# Minibinder substitutions at the interface with ribosomal protein cS23

The target is small ribosomal subunit protein cS23 from Mesostigma viride.

Target sequence: MNIFIKQNSSTVKRRYPLQKFVLKFLWLEKNLAVTVDQVTNRGNSPITEYFFWPRKDAWEELKDALANKPWISYDESIALLNQTTDVINYWQEDEKKPSLSEAQAKFPNCIFTDKFANCLYEN

Starting binder sequence: QFLKFLEYLLKIFKDEIDEDIYIVLKHILAEIKNNGGGNPDYAIFIARQFLRIFFEFFKEKKQ

A model of the two together, with the target as the first chain:
């Protein structure tokens, strides 16, 4: 995935404090898919599979996946799961799903992608 | 190799796979192309995930 973002970084305090982990969501029509990456000096590295909601119980699957990682503290796991709950509730709260830009604004510490992302369709 | 095989598998079954599942599988393969060409452990992780999602979908469809 090529996520090259050009920024004019000359202004205020960053909205995104340094993170050890990042939640990624695929914003789909009938489902929300979720995974966790570990943030490293060399880029992000996936640490869980993608889990689906509501086709599957993504929250429970993510909980079990995080519990199997001994380098992830209990507090870190709870923070990730609480944020996952908030995103799931936001995604399913209406029949008309929020837009990707609305989701990114509400959850600035998460990454959202949909079916229209350019990197998904590399020819 | 495995990536080309997985791409071929997805292409053959494109019209039989639920659209949401198809998009996730395509995204997973795109992540391999961007991040994983030289790391066999990453390729194995993604291949397992791809196959798990793919076959779970068809297993559920049989029920």
């Amino acid at each position: 995935m090529n996520i090259f973002i050009k920024q004019n970084s000359s202004t205020v305090k960053r909205r995104y404090p340094l993170q050890k982990f990042v939640l990624k969501f695929l914003w789909l029509e009938k489902n929300l898919a979720v995974t966790v990456d570990q943030v490293t000096n060399r880029g992000n590295s996936p640490i869980t599979e993608y889990f689906f909601w509501p086709r599957k119980d993504a929250w429970e699957e993510l909980k079990d996946a995080l519990a199997n990682k001994p380098w992830i503290s209990y507090d870190e796991s709870i923070a990730l799961l609480n944020q996952t709950t908030d995103v799931i509730n936001y995604w399913q709260e209406d029949e008309k799903k929020p837009s990707l830009s609305e989701a990114q604004a509400k959850f600035p510490n998460c990454i959202f992608t949909d079916k229209f992302a350019n990197c998904l369709y590399e020819n | 190799q495995f990536l080309k095989f997985l791409e071929y598998l997805l292409k053959i079954f494109k019209d039989e796979i639920d659209e949401d599942i198809y998009i996730v599988l395509k995204h997973i393969l795109a992540e391999i192309k961007n991040n994983g060409g030289g790391n066999p452990d990453y390729a194995i992780f993604i291949a397992r995930q791809f196959l798990r999602i793919f076959f779970e979908f068809f297993k559920e469809k049989k029920q």

All structures and outcomes here are computed predictions for the binding interface, not measurements.

## Helix 2 and the target's loops

Round 1 takes the starting binder as the template, meaning the best design so far, and puts glycine in place of Ala30 and arginine in place of Asn34. On helix 2, Ala30 grazes target Cys119, while Asn34 has no lasting partner. Predicted affinity is essentially unchanged, so the template stays. Gly30 makes no steady contact, and Arg34 rests against target Tyr121 with no evident net benefit.

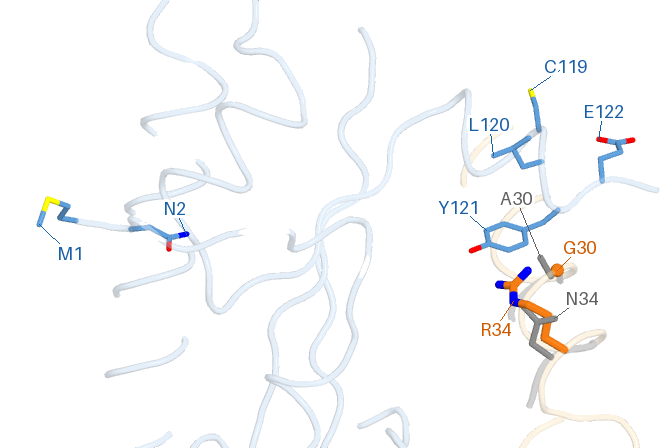
Arg34 and Gly30 near target Cys119 to Glu122, with old side chains gray, new ones orange and target residues blue. The close-ups each come from a single predicted structure, whose polar contacts are dashed; the text goes by what most predictions agree on, which may be fewer bonds.

Round 2 puts asparagine in place of Asp20, methionine in place of Lys26, arginine in place of Gln49 and glutamine in place of Phe57. Asp20 hydrogen-bonds to the target's Glu29–Asn31 loop, and Lys26 brushes target Leu120 and Tyr121. On helix 3, Gln49 meets target Glu49 and Tyr50, and Phe57 lies against target Arg55. The variant is predicted to bind far worse. It cannot be docked reliably, so the damage cannot be assigned to any one substitution.

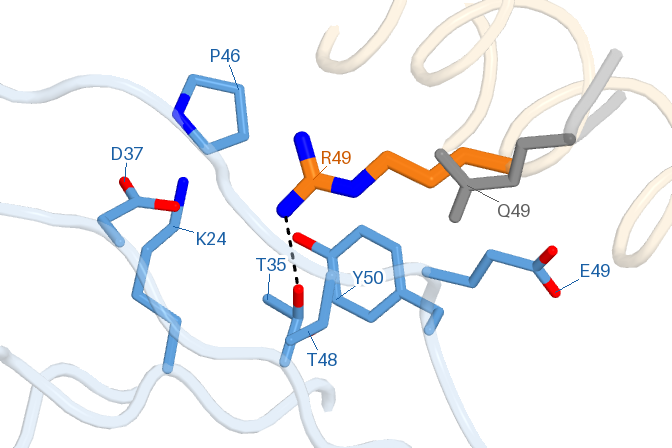
Arginine in place of Gln49, with target Thr48, Glu49 and Tyr50.

Round 3 tries asparagine in place of Gln49, which lies against target Glu49 and hydrogen-bonds to the backbone of target Tyr50. Predicted affinity probably decreases. The shorter amide keeps both interactions, so its own contacts offer no explanation, although binder Phe45 loses touch with target Glu49.

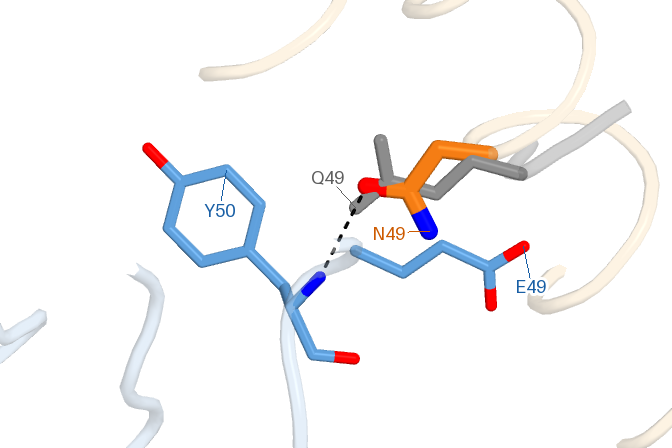
Asparagine in place of Gln49, beside target Glu49 and Tyr50.

Round 4 puts glutamine in place of Asp20. The aspartate sits against target Leu28 and Lys30, hydrogen-bonding to the target backbone from Glu29 to Asn31 and to the Asn31 side chain. Predicted affinity decreases sharply. Gln20 keeps only the Leu28 contact and the Lys30 backbone bond. A short, charged carboxylate probably fits this loop's NH groups in a way that a longer, neutral amide cannot.

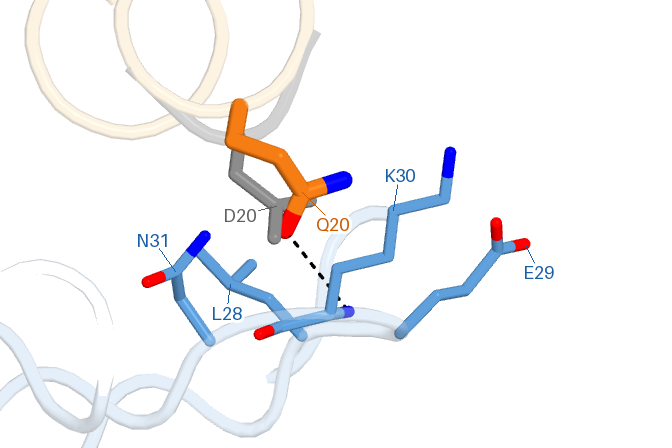
Glutamine in place of Asp20, at target Leu28 to Asn31.

Round 5 combines glutamine in place of Lys26, which skims target Leu120 and Tyr121, with arginine in place of the unengaged Asn34. The pair is predicted to destabilize the complex. Gln26 finds no steady partner, and Arg34 comes close to target Lys24. Repulsion between those positive charges may contribute, as may the loss of the binder's lysine.

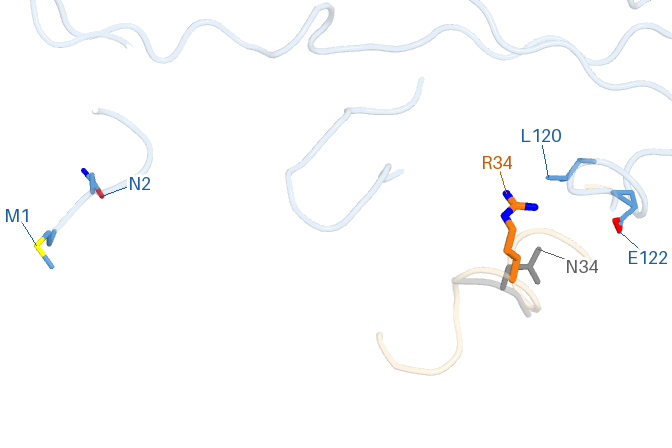
Arginine in place of Asn34, with target Met1, Asn2, Leu120 and Glu122.

## Around target Glu49, Tyr50 and Arg55

Round 6 puts serine in place of His27, whose ring touches target Leu26, Tyr50 and Thr113 and hydrogen-bonds to that tyrosine. This design is predicted to bind worse. Ser27 reaches only Leu26, suggesting that it is too small to span the gap between the target's strands and Tyr50.

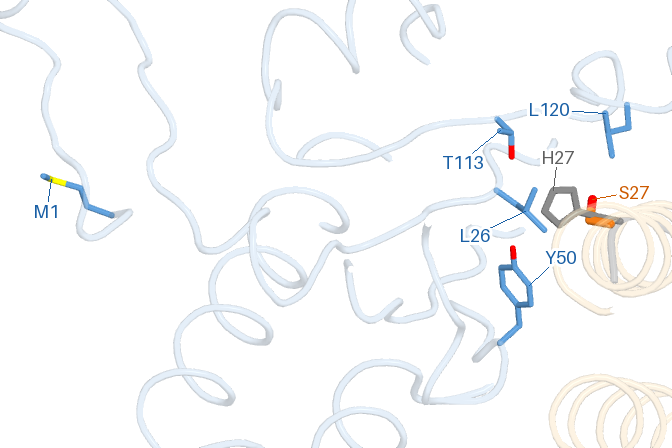
Serine in place of His27, with target Leu26, Tyr50 and Thr113.

Round 7 pairs arginine in place of Asn34, which lacks a partner, with asparagine in place of Gln49, which contacts target Glu49 and Tyr50. Predicted binding stays about level, and the template is kept. Asn49 preserves the old interactions, while Arg34 makes no lasting contact. Binder Ile23 gains target Asn118, perhaps offsetting a lost salt bridge between binder Glu19 and target Lys115.

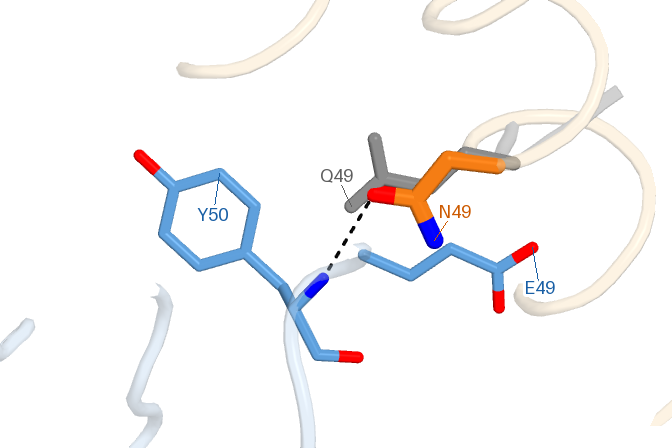
Asparagine in place of Gln49, next to target Glu49 and Tyr50.

Round 8 tests aspartate in place of Glu60, the helix 3 residue that forms a salt bridge with target Arg55. Predicted affinity hardly moves, and the substitution is not adopted. The binder shifts on the target but Asp60 keeps the bridge, so charge may matter more here than length.

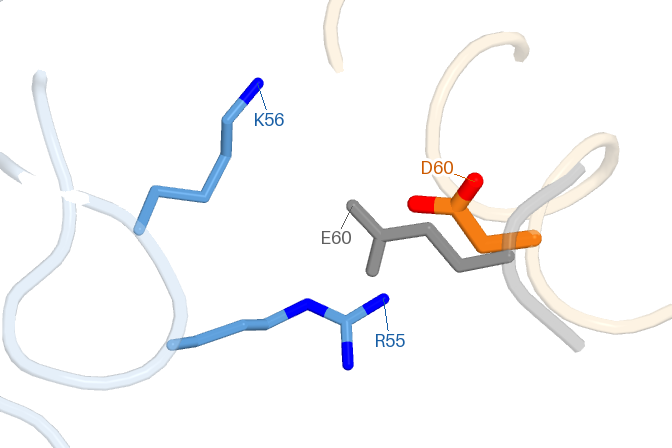
Aspartate in place of Glu60, with target Arg55 and Lys56.

Round 9 puts isoleucine in place of Phe2, methionine in place of Ile28, arginine in place of Asn34 and lysine in place of Arg52. Phe2, on helix 1, and Asn34 have no steady partners. Ile28 touches target Tyr50, and Arg52 bonds to that residue's backbone while pairing with target Glu49. The set is predicted to destabilize the complex. In a shifted pose, Met28 still meets Tyr50, Arg34 reaches target Tyr121 and Ile2 remains unengaged. Lys52 keeps the salt bridge but loses the backbone bond, one possible cost among several.

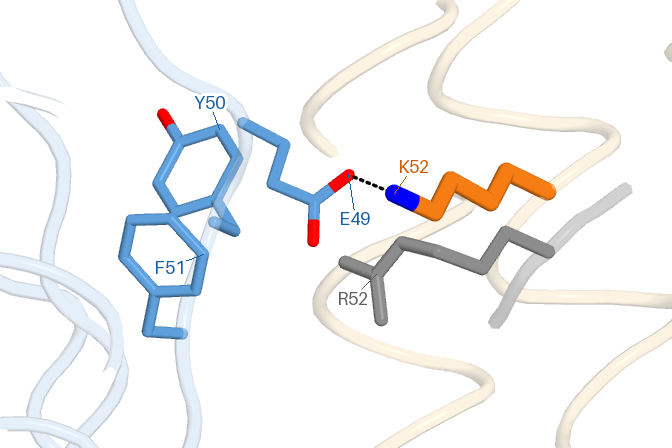
Lysine in place of Arg52, with target Glu49, Tyr50 and Phe51.

Round 10 brings glutamine in place of Lys26, arginine in place of Asn34, methionine in place of Gly36 and asparagine in place of Gln49. Of the old residues, only Gln49 has firm contacts, with target Glu49 and Tyr50. Predicted affinity decreases. Asn49 retains those contacts, Gln26 hydrogen-bonds to target Asn118, and Arg34 and Met36 stay unengaged. No single cause stands out.

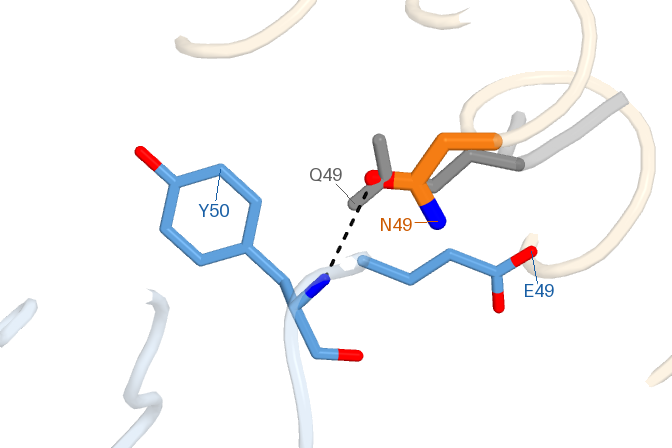
Target Glu49 and Tyr50 beside asparagine in place of binder Gln49.

Round 11 again has arginine in place of Asn34 and asparagine in place of Gln49, now with lysine in place of Leu51 and leucine in place of Phe54. Only Gln49 steadily touches the target, at Glu49 and Tyr50. The result is predicted to bind worse. Asn49 keeps those partners, and Arg34 approaches the like-charged target Lys24. Lys51 and Leu54 remain outside the interface, where they might disturb the binder's own packing.

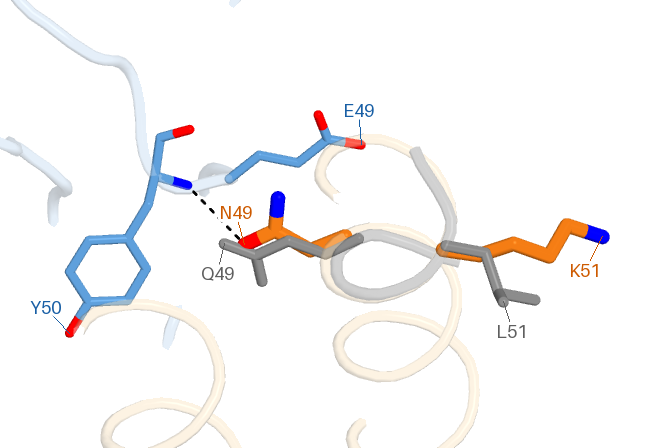
Binder Asn49 and Lys51, with target Glu49 and Tyr50.

## The target's C-terminal tail

Round 12 puts glutamine in place of Lys26, which grazes target Leu120 and Tyr121, and lysine in place of Arg52, which engages target Glu49 and the Tyr50 backbone. Together they are predicted to destabilize the complex. Gln26 gains a bond to the Leu120 backbone. Lys52 holds Glu49 but not Tyr50, and binder Glu31 also loses its hydrogen bond to that tyrosine, which may add to the cost.

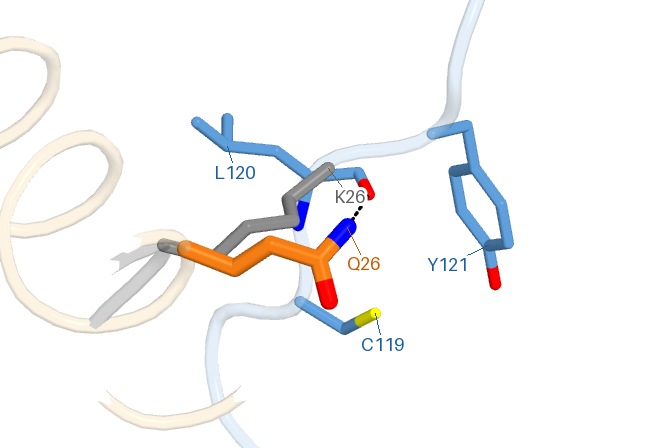
Glutamine in place of Lys26, with target Cys119, Leu120 and Tyr121.

Round 13 isolates glutamine in place of Lys26, a residue in only light contact with the target's tail. Predicted affinity decreases. The binder shifts, and Gln26 just brushes target Asn118. Such faint contacts do not explain the loss, but this substitution may account for part of the decline in rounds 5, 10 and 12.

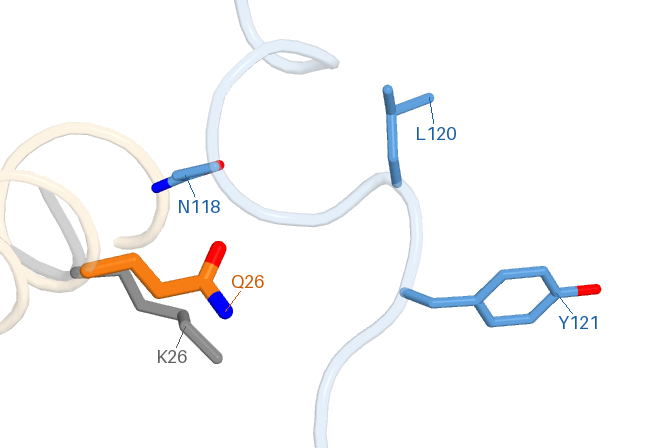
Glutamine in place of Lys26, with target Asn118, Leu120 and Tyr121.

## From target Pro46 across to the Asn31 loop

Round 14 puts tyrosine in place of Asn35, a helix 2 residue with no regular target contact. The design is predicted to bind slightly better and becomes the template. Tyr35 hydrogen-bonds to target Lys24 and Asp37 and lies against target Asn44, Ser45 and Pro46. Its ring and hydroxyl apparently reach a patch that asparagine is too short to use.

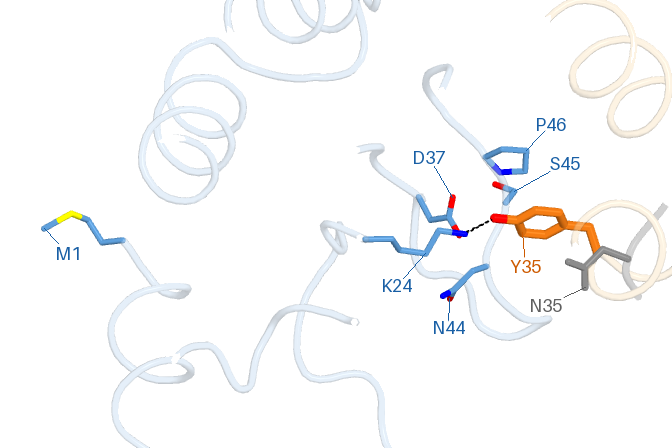
Tyrosine in place of Asn35, with target Lys24, Asp37 and Asn44 to Pro46.

Round 15 puts glutamine in place of Lys26, methionine in place of Ile28, aspartate in place of Tyr42 and lysine in place of Arg52. Lys26 skims the target's tail, Ile28 touches target Tyr50, Tyr42 covers target Ser45 and Pro46, and Arg52 engages target Glu49 and Tyr50. The combination is predicted to stabilize the complex, and all four substitutions are carried forward. Asp42 keeps the packing and adds a hydrogen bond to Ser45. Met28 stays on Tyr50, Lys52 retains Glu49, and Gln26 has no steady partner. Asp42 is a plausible contributor, since the other three appear in earlier losses, but it is never tested alone and the template now includes Tyr35.

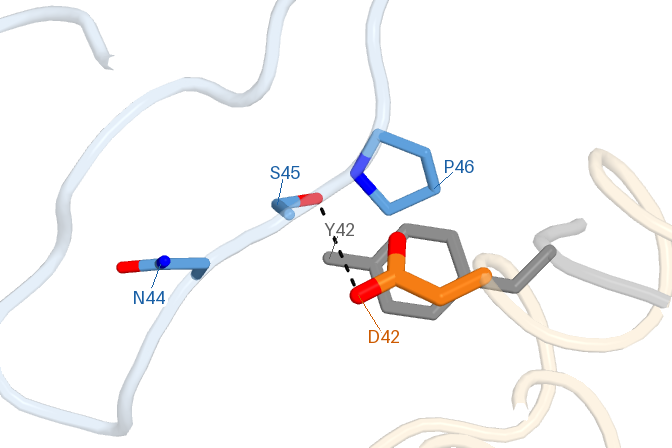
Aspartate in place of Tyr42, with target Asn44, Ser45 and Pro46.

Round 16 tries arginine in place of the unengaged Asn34 and threonine in place of Gln49, which in this template touches target Glu49 without bonding to Tyr50. Predicted affinity increases, and both join the template. Thr49 keeps the Glu49 contact, while Arg34 has no lasting partner. The contacts do not account for the gain, and neither substitution can be credited alone.

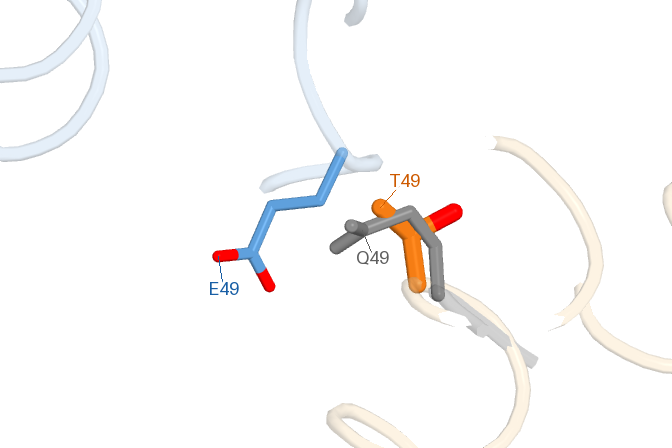
Threonine in place of Gln49, beside target Glu49.

Round 17 puts lysine in place of Asp20, valine in place of Ile21, isoleucine in place of Glu31 and threonine in place of Asp42. Asp20 bonds to target Lys30 and Asn31, Ile21 touches target Phe52, Glu31 links target Lys24 and Tyr50, and Asp42 bonds to target Ser45. The variant is predicted to bind far worse and is dropped. No reliable pose emerges. Removing three interacting carboxylates is a likely cause, and round 4 makes position 20 a particular suspect.

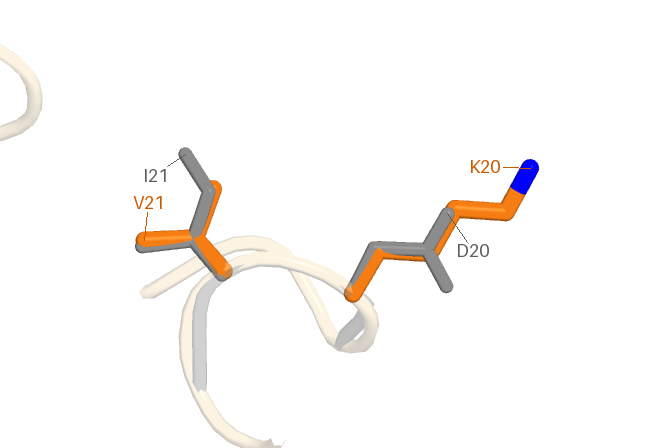
Lysine in place of Asp20 and valine in place of Ile21, with the old binder laid onto the new pose.

## The whole interface

The best design comes from round 16 and carries Gln26, Met28, Arg34, Tyr35, Asp42, Thr49 and Lys52. Its interface is modelled with confidence, and it is predicted to bind far better than the starting binder.

Final binder sequence: QFLKFLEYLLKIFKDEIDEDIYIVLQHMLAEIKRYGGGNPDDAIFIARTFLKIFFEFFKEKKQ

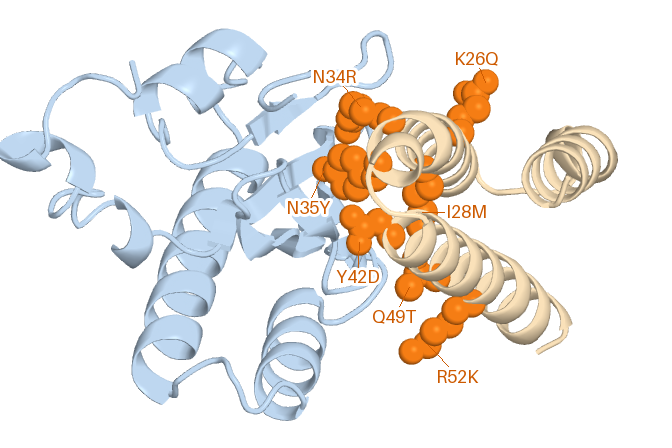
The final complex, with the target pale blue, the binder pale orange and side chains that differ from the start as orange spheres.

On helix 2, the predictions favor aspartate at position 20 for the target's Lys30–Asn31 loop, and a hydrogen-bonding ring such as His27 against target Leu26, Tyr50 and Thr113. Tyrosine at 35 adds a small gain near target Lys24 and Asp37. Single substitutions support these three choices. The modelled contacts also suggest hydrophobic side chains at binder positions 21, 23, 24 and 28 to cover target Leu26, Leu28, Tyr50 and Phe52, with an acid at 31 facing target Lys24.

On helix 3, the favored design sets Asp42 against target Ser45, Phe45 and Ile46 over target Pro46, and Thr49 and Lys52 against target Glu49, although the substitutions here are favored only in combination. Binder Ile53 covers target Phe52, while Phe57 and an acid at 60 meet target Arg55.

The predictions argue against replacing binder Asp20, shrinking His27 or stripping several interface acids at once, and more tentatively against placing positive charge near target Lys24. Rim positions such as 26 and 34 are best judged in context, since the same substitutions appear in both favored and disfavored designs.